# Side-chain swaps in an antibody Fv directed at Mediator subunit 31

The site on Mediator of RNA polymerase II transcription subunit 31 poses a problem of mixed chemistry. Its largely helical surface sets methionine and phenylalanine among aspartate, histidine, glutamine and basic residues, so a binder that covers the nonpolar groups also meets polar ones that are costly to strip of water.

Target sequence: MDTLPTDDIRFQIELEFIQCLASPSYLNHLAINKYFDDPAFLNYLKYLKYWKKPEYARYVNYPHALTFLDLLDDEKFRQMIAHDTFRDMVHQQQGLHWMHYLNNRTKAKMAAAESE

Starting Fv: VH: DVQLQESGPSLVKPSQTLSLTCSVTGDVLSDFQVSWIRKFPGNRLEYMGYVNYDDKPYYNPSLKSRISITRDTSKNQYYLDLNSVTTEDTATYYCANLMLEYWGQGTLVTVSA VL: DIVLTQSPATLSVTPGNSVSLSCRASQSVGAFLHWYQQKSHESPRLLIKFADDLESGIPSRFSGSGSGTDFTLSINSVETEDFGMYFCQQTYNSYMTFGGGTKLEIK

Predicted starting complex, target first:
């Protein structure tokens, strides 16, 4: 059984990983290598959502990394980012654009649920 | 808040090289990506290609032997070269961003002896 | 090559009526299908991206649906400014093929 890193070491490892999520090339790599097929990895991404709290988010140099962390909840986005053309499109459109995309999908889901 | 403008010759002779420039102005990021598209007489659109943020080109296979897309990011200029043109290359040429949200006005290029 | 077949080639409609335009791909393109409008003497305008995502600034009477090989652009209550050419485009691969277009004209 591996020892868990100390809180300081774990903080730095998590911060470095979170900031890699700002890279469409890294997201593409994760998709191509089937990381999103592993439920444990998806659970780890959910665990990392605590970095969206202000006391943690202030350390993130690339705020759109947190937007991509939210986008990775969407199975459609995870499937799409495996494609080179989509990787390049995500690169051209920064995190603010993709935050609007995510919000629009959430609004559509909520509107559909309320109409029932 | 981004503007694209095509420039280059309006008349090119067969077997010559067609060379066009796309100039990008406004709120341009350093890794902006430009697509080239052309519209033939008869309203058919053809995606020609782009060069990505890492200078890797992606070309339409029907053009791959004749096309070159390059860029100079210090000038926000993107270049299209199409070699060995024929009259079938007569079209309106557009540049746009990769997602085709922002388009230039287009420039008509006629290939004629 | 991924071939996109649009139908009908021409669609005549009275303003106020609703229409649907079809785009069929020769192989699955997932959700990598986009819709454009081109009016006479204008550059193309993006309407719908990724099959169903309405572009900012486009009226809500436009909507898109479908995935894989069969896609539809719907225009609810066509207005006079909607007449023109409509194109679908796939970006599943770097070839980024366009369909042949549908002309929407006044009846």
């Amino acid at each position: 059984m591996d020892t868990l890193p100390t809180d300081d070491i774990r903080f730095q490892i998590e911060l470095e990983f979170i900031q890699c999520l700002a890279s469409p090339s890294y997201l593409n790599h994760l998709a191509i290598n089937k990381y999103f097929d592993d439920p444990a990895f998806l659970n780890y991404l959910k665990y990392l959502k605590y970095w969206k709290k202000p006391e943690y988010a202030r350390y993130v140099n690339y705020p759109h990394a947190l937007t991509f962390l939210d986008l990775l909840d969407d199975e459609k986005f995870r499937q799409m980012i495996a494609h080179d053309t989509f990787r390049d499109m995500v690169h051209q459109q920064q995190g603010l654009h993709w935050m609007h995309y995510l919000n629009n999908r959430t609004k559509a889901k909520m509107a559909a649920a309320e109409s029932e | 808040d981004v503007q694209l403008q095509e420039s280059g010759p309006s008349l090119v002779k067969p077997s010559q090289t067609l060379s066009l420039t796309c100039s990008v102005t406004g709120d341009v990021l350093s890794d902006f990506q430009v697509s080239w598209i052309r519209k033939f007489p008869g309203n058919r659109l053809e995606y020609m290609g782009y060069v990505n943020y890492d200078d890797k080109p992606y070309y339409n296979p029907s053009l791959k032997s004749r096309i070159s897309i390059t860029r100079d990011t210090s000038k926000n200029q993107y270049y299209l070269d199409l070699n060995s043109v024929t009259t079938e290359d007569t079209a309106t040429y557009y540049c746009a961003n990769l997602m085709l949200e922002y388009w230039g006005q287009g420039t008509l290029v006629t290939v004629s002896a | 090559d991924i071939v996109l077949t649009q139908s009908p080639a021409t669609l005549s409609v009275t303003p106020g009526n609703s229409v649907s335009l079809s785009c069929r791909a020769s192989q699955s393109v997932g959700a990598f299908l986009h819709w454009y409008q081109q009016k006479s003497h204008e550059s193309p305008r993006l309407l719908i991206k990724f099959a169903d995502d309405l572009e900012s600034g486009i009226p809500s009477r436009f909507s898109g649906s479908g995935s894989g090989t069969d896609f539809t652009l719907s225009i609810n209550s066509v207005e006079t400014e909607d007449f023109g050419m409509y194109f679908c485009q796939q970006t599943y691969n770097s070839y980024m093929t366009f369909g042949g277009g549908t002309k929407l004209e006044i009846k």

All structures and outcomes here are computational predictions, and none comes from an assay. Numbering is sequential along each chain and follows no antibody convention.

In the starting model, the heavy chain faces mainly target Arg87 to Gln93, and the light chain target Lys76 to Met89. Each mutant is made from and compared with the incumbent, the best design so far. Its swaps are kept only if it is superior.

## Heavy-chain Q33L + Y50F

Heavy-chain Q33L + Y50F is predicted to be damaging. In the incumbent, heavy-chain Gln33 hydrogen-bonds to the backbone of target Asp88, and heavy-chain Tyr50 bonds to the same residue. The swaps remove an amide and a hydroxyl, plausibly leaving Asp88 short of polar partners, but the mutant cannot be placed reliably on the target.

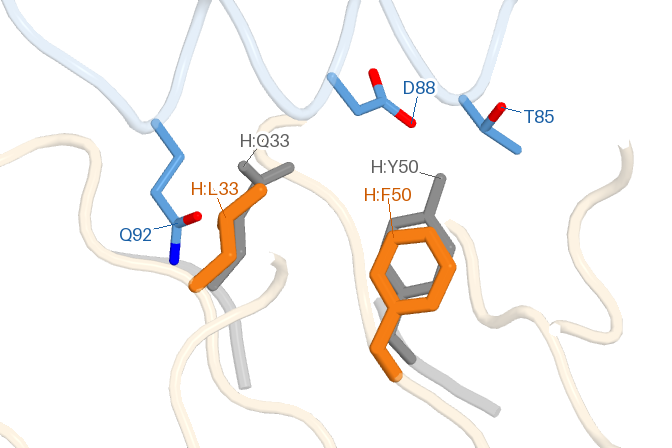
Heavy-chain Q33L + Y50F beside target Thr85, Asp88 and Gln92, with old side chains gray, new ones orange and target residues blue. Dashes in these pictures mark polar contacts in a single prediction; the description keeps to bonds found in a majority of the models.

## Light-chain D53I + Y92H

Light-chain D53I + Y92H is predicted to be tolerated, leaving the incumbent in place. Light-chain His92 rests against target His83, as the tyrosine does, and adds a backbone hydrogen bond, so either ring seems to fit. Light-chain Ile53 gives up only a glancing contact with target Tyr101. Elsewhere, heavy-chain Tyr58 engages target Asp84.

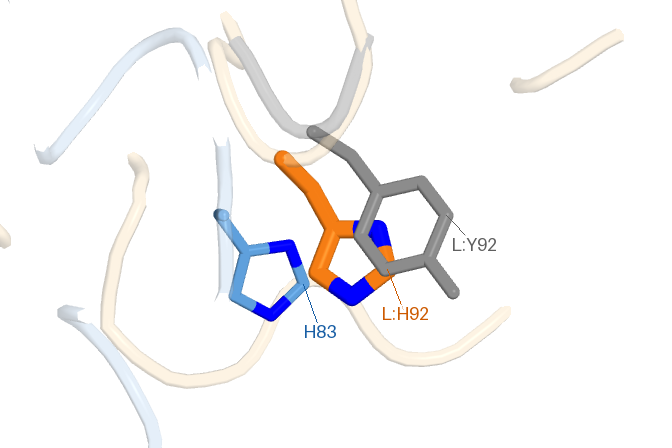
Light-chain Y92H beside target His83.

## Heavy-chain Y50D + Y58N

Heavy-chain Y50D + Y58N is far inferior by the score. The two tyrosines hydrogen-bond to target Asp88 and Arg87, respectively. Both replacements are shorter, and the new carboxylate may repel Asp88, although the mutant's pose is too uncertain to confirm this.

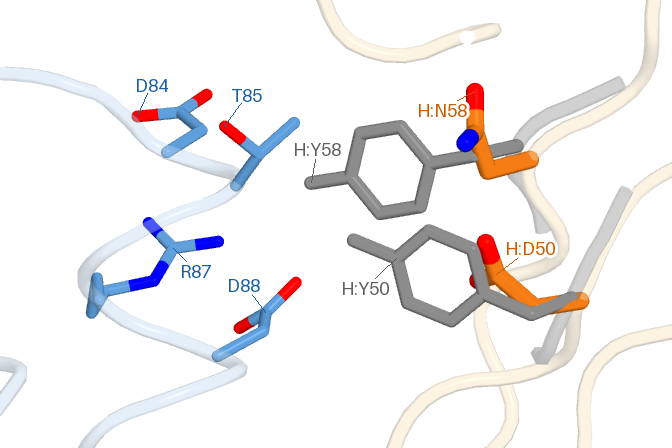
Heavy-chain Y50D + Y58N overlaid on the incumbent's pose, with target Asp84, Thr85, Arg87 and Asp88.

## Heavy-chain F32L + light-chain F50W

Heavy-chain F32L + light-chain F50W is about level with the incumbent and is not kept. Light-chain Trp50 retains contact with target Met80 and Phe86 and extends to Met89 and Trp98, while heavy-chain residue 32 still only grazes target Gln92. The larger ring's extra reach brings no net gain in this pairing.

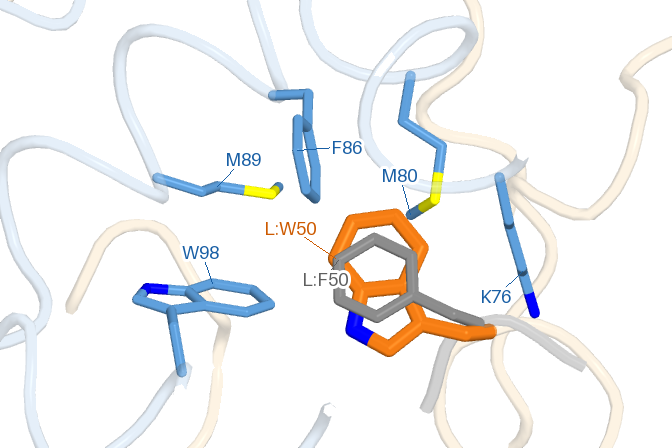
Light-chain F50W among target Lys76, Met80, Phe86, Met89 and Trp98.

## Heavy-chain N52D + light-chain T91L

Heavy-chain N52D + light-chain T91L is predicted to be severely damaging. In the incumbent, heavy-chain Asn52 lies against target Asp88, and light-chain Thr91 contacts target Thr85 and Met89. Repulsion between aspartates or crowding by leucine could be responsible, but the mutant yields no dependable pose.

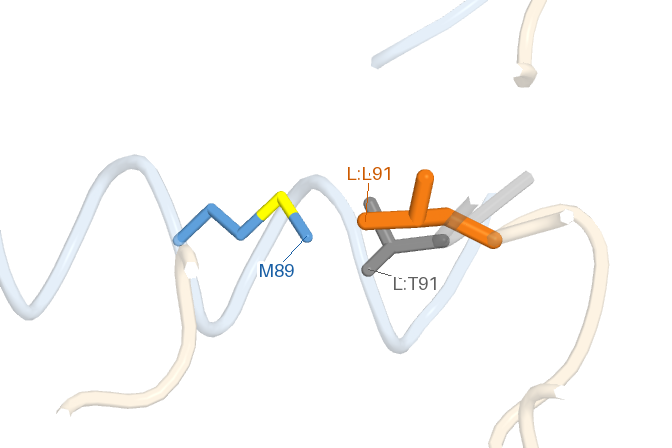
Light-chain T91L next to target Met89.

## Heavy-chain F32M + light-chain Y95H

Heavy-chain F32M + light-chain Y95H is predicted to be advantageous and becomes the incumbent. Heavy-chain Met32 only skims target Gln92, like the phenylalanine, and light-chain residue 95 has no consistent target contact in either form. The contacts do not explain the gain.

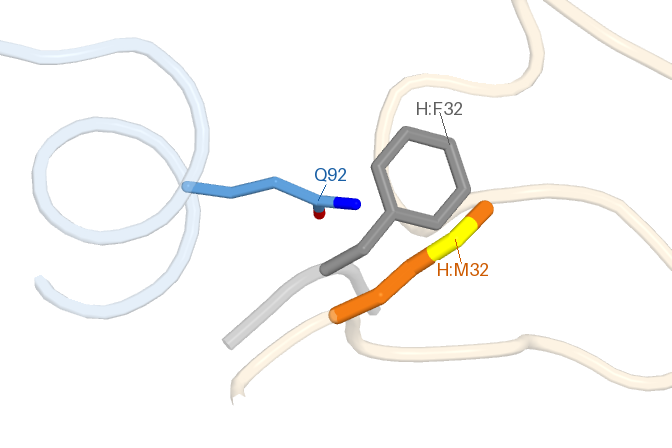
Heavy-chain F32M near target Gln92.

## Heavy-chain Y53N + light-chain T91K

By the score, heavy-chain Y53N + light-chain T91K is inferior. Heavy-chain Asn53 gains a hydrogen bond to target His91 but lacks the ring's contact with target Asp88. Light-chain Lys91 still meets target Met89, yet backbone hydrogen bonds from light-chain residues 91 and 92 to target Thr85 and His83 disappear, suggesting that the loop is disturbed.

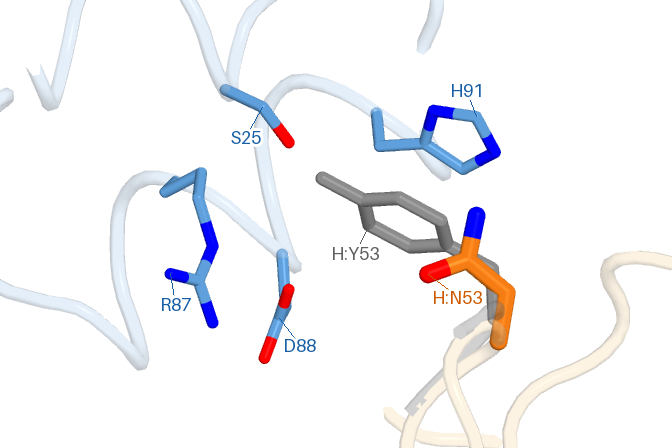
Heavy-chain Y53N with target Ser25, Arg87, Asp88 and His91.

## Heavy-chain Q33L + L98N

Heavy-chain Q33L + L98N is predicted to be damaging. Heavy-chain Leu33 touches target Asp88 but cannot replace glutamine's hydrogen bond to its backbone. Heavy-chain Leu98 sits against target Asp88 and Met89, with a backbone bond to Gln92, whereas asparagine makes only faint contacts. Polar and nonpolar character appear not to be interchangeable between these positions.

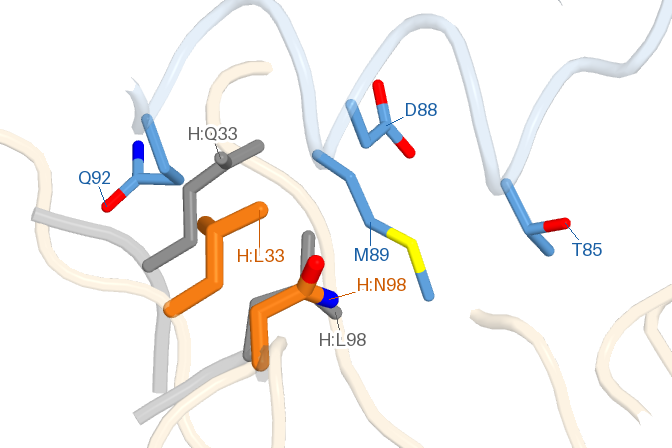
Heavy-chain Q33L + L98N with target Thr85, Asp88, Met89 and Gln92.

## Light-chain F32D + S94Q

The light-chain F32D + S94Q mutant is inferior by the score. Light-chain Phe32 covers target Met80, His83 and Phe86, but aspartate merely brushes Met80, probably because a short, charged group suits this largely nonpolar patch poorly. Light-chain Gln94 remains peripheral. Light-chain Phe50 also parts from target Met80, and light-chain Thr91 loses its bond to target Thr85.

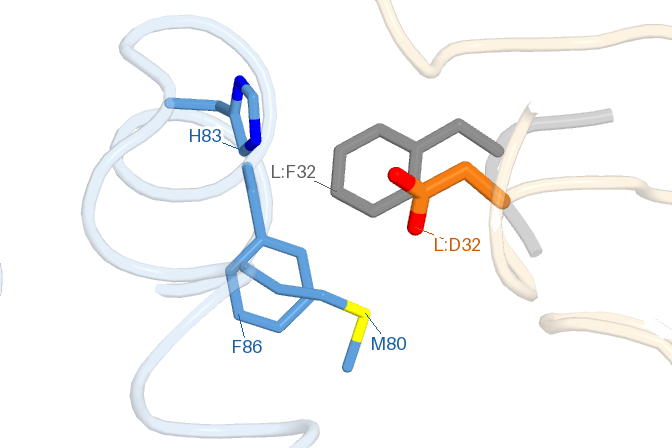
Light-chain F32D facing target Met80, His83 and Phe86.

## Heavy-chain Y53L + light-chain D52F

Combining heavy-chain Y53L + light-chain D52F is predicted to be damaging. Heavy-chain Leu53 keeps contact with target His91 but not Asp88, and heavy-chain Asp31 loses its hold on His91. Light-chain Phe52 settles against target Arg105, which the aspartate scarcely reaches, but this apparently does not offset the losses.

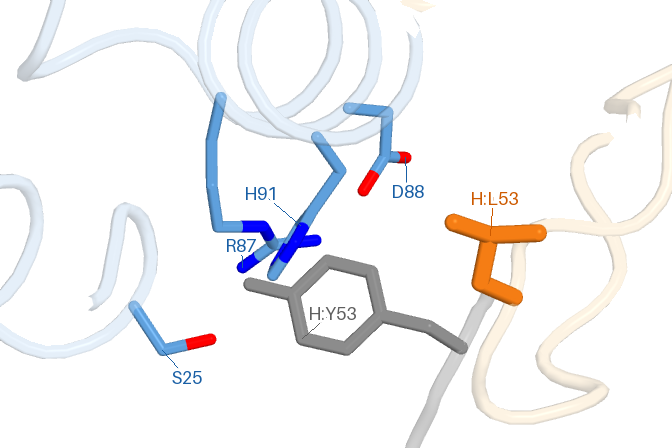
Heavy-chain Y53L with target Ser25, Arg87, Asp88 and His91.

## Heavy-chain Y50R + Y53K

Heavy-chain Y50R + Y53K is inferior to the incumbent by the score. Positive charges might seem natural partners for target Asp88, yet neither new residue holds a target contact, whereas both tyrosines lie against that aspartate. Heavy-chain Gln33 and Tyr58 also lose their hydrogen bonds to target Asp88 and Arg87. Shape seems to matter more here than complementary charge.

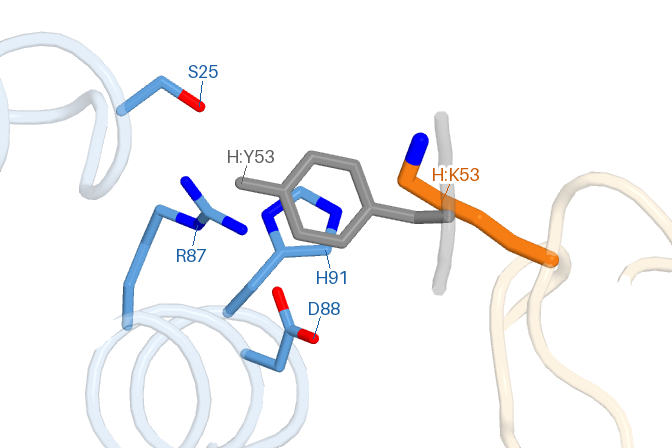
Heavy-chain Y53K with target Ser25, Arg87, Asp88 and His91.

## Light-chain D53E + S94H

Light-chain D53E + S94H is superior by the score, and both swaps carry forward. Light-chain His94 lies against target Asp84 and Thr85, where serine hardly reaches Thr85. Light-chain Glu53 loosens contact with target Tyr101, as does heavy-chain Asn52 with target Asp88. The imidazole's added surface is a plausible source of the gain, though neither swap is tested alone.

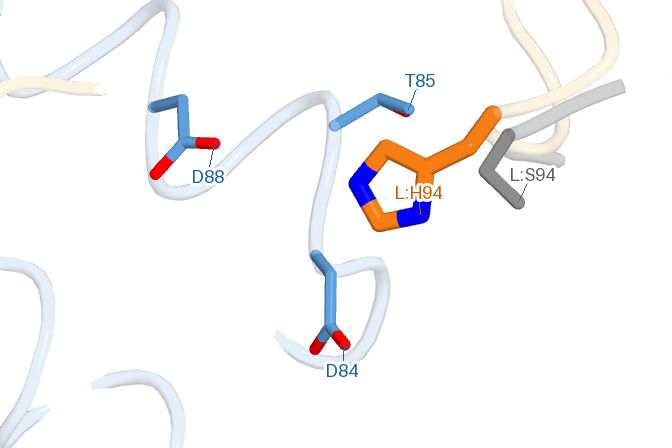
Light-chain S94H beside target Asp84, Thr85 and Asp88.

## Heavy-chain Q33K + M99L

Heavy-chain Q33K + M99L is predicted to be damaging. Lysine preserves the bond to the backbone of target Asp88, and leucine still meets target Met89. The cost may lie nearby, since heavy-chain Asp31 and Tyr58 lose hydrogen bonds to target His91 and Arg87. New salt bridges from light-chain Asp52 and Glu53 to target Lys76 do not rescue the mutant.

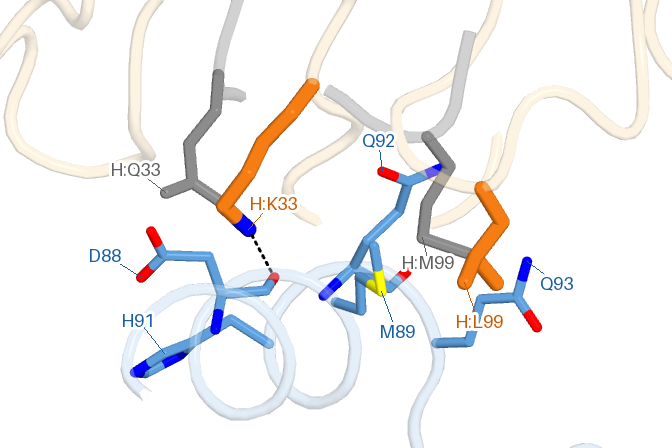
Heavy-chain Q33K + M99L with target Asp88, Met89, His91, Gln92 and Gln93.

## Heavy-chain Y50T + L98V

By the score, heavy-chain Y50T + L98V is inferior. Heavy-chain Thr50 loses the tyrosine's bond to target Asp88, presumably because its hydroxyl cannot reach as far. Heavy-chain Val98 touches target Met89 and Gln92 but gives up the Asp88 contact and the backbone bond to Gln92. The link from heavy-chain Tyr58 to target Arg87 also breaks.

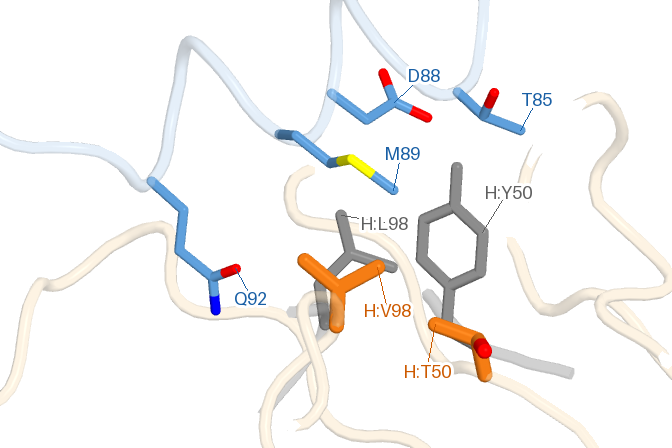
Heavy-chain Y50T + L98V with target Thr85, Asp88, Met89 and Gln92.

## Light-chain A31L + T91L

Light-chain A31L + T91L is predicted to be damaging. Light-chain Leu31 makes fuller contact with target Lys76 than alanine does, and light-chain Leu91 retains both the backbone bond to target Thr85 and the contact with Met89. These contacts leave the decline unexplained.

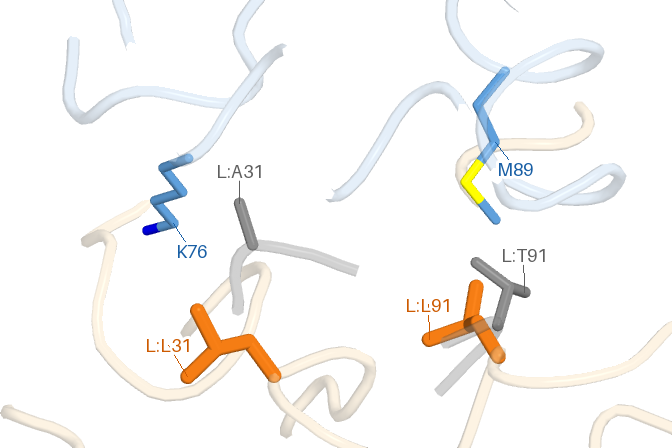
Light-chain A31L + T91L with target Lys76 and Met89.

## Heavy-chain N52Y + Y58D

The heavy-chain N52Y + Y58D mutant is far inferior by the score. Heavy-chain Tyr52 comes to rest on target Asp88 as heavy-chain Tyr53 leaves it. Heavy-chain Asp58 loses the hydrogen bond to target Arg87 and forms no salt bridge instead. It is probably too short, and nearby target Asp84 and Asp88 may disfavor its charge.

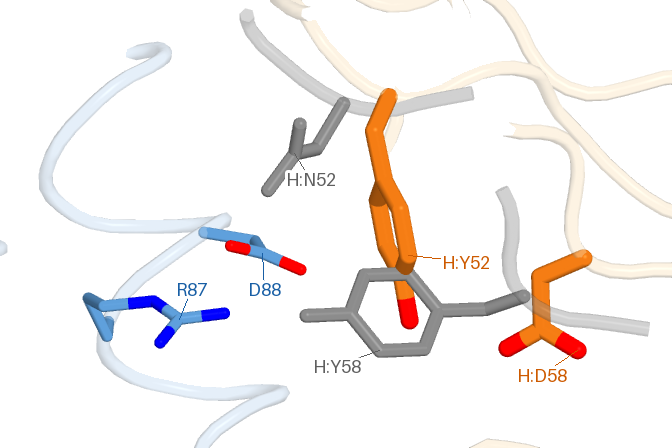
Heavy-chain N52Y + Y58D beside target Arg87 and Asp88.

## Light-chain A31Y + F32L

Light-chain A31Y + F32L is predicted to be advantageous and becomes the incumbent. Light-chain Tyr31 spans target Lys76 and Met80, where alanine only grazes Lys76. Light-chain Leu32 still covers target Met80, His83 and Phe86, so aromaticity seems dispensable there. Target Lys76 also gains a backbone hydrogen bond with light-chain Phe50 and a salt bridge with light-chain Asp52. Together, the swaps may seat this edge more closely.

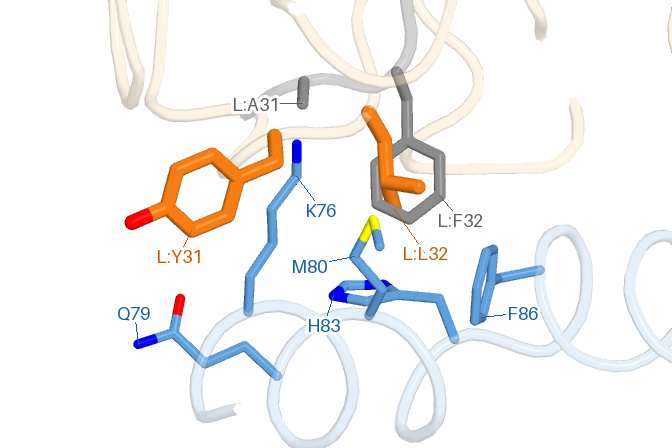
Light-chain A31Y + F32L with target Lys76, Gln79, Met80, His83 and Phe86.

## The resulting design and the target's preferences

The best design carries heavy-chain F32M and light-chain A31Y + F32L + D53E + S94H + Y95H. It is far superior to the start by the score, and its interface is modelled with confidence.

Final Fv: VH: DVQLQESGPSLVKPSQTLSLTCSVTGDVLSDMQVSWIRKFPGNRLEYMGYVNYDDKPYYNPSLKSRISITRDTSKNQYYLDLNSVTTEDTATYYCANLMLEYWGQGTLVTVSA VL: DIVLTQSPATLSVTPGNSVSLSCRASQSVGYLLHWYQQKSHESPRLLIKFADELESGIPSRFSGSGSGTDFTLSINSVETEDFGMYFCQQTYNHHMTFGGGTKLEIK

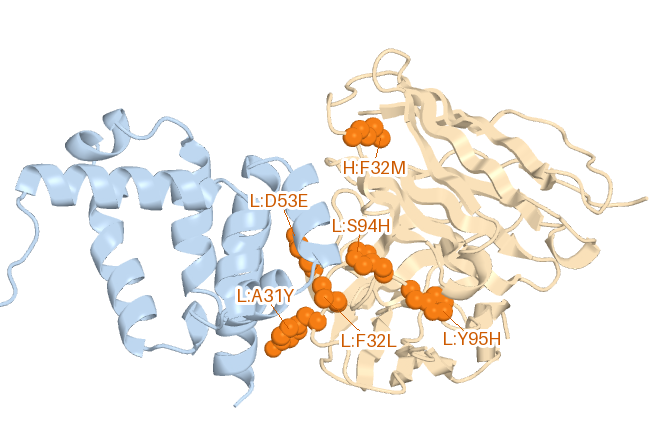
The final complex, with the target pale blue, the binder pale orange and side chains that differ from the start as orange spheres.

Because every mutant carries two swaps, preferences at single positions are inferences. Around target Arg87, Asp88 and His91, the predictions favor neutral hydrogen-bonding side chains with reach: heavy-chain Gln33, Tyr50, Tyr53 and Tyr58. Heavy-chain Asp31 adds a bond to target His91, while nonpolar heavy-chain Leu98 and Met99 cover target Met89.

On the light chain, they favor aromatic or aliphatic residues at 31, 32 and 50 around target Met80, with light-chain Asp52 paired to target Lys76. Along target His83 to Thr85, they favor a small threonine at light-chain 91 and rings at 92 and 94.

The predictions argue most strongly against aspartate at heavy-chain 50, 52 or 58, which features in each of the steepest declines. They also disfavor replacing the heavy-chain contact tyrosines with short or basic residues, placing a carboxylate at light-chain 32, and enlarging light-chain 91.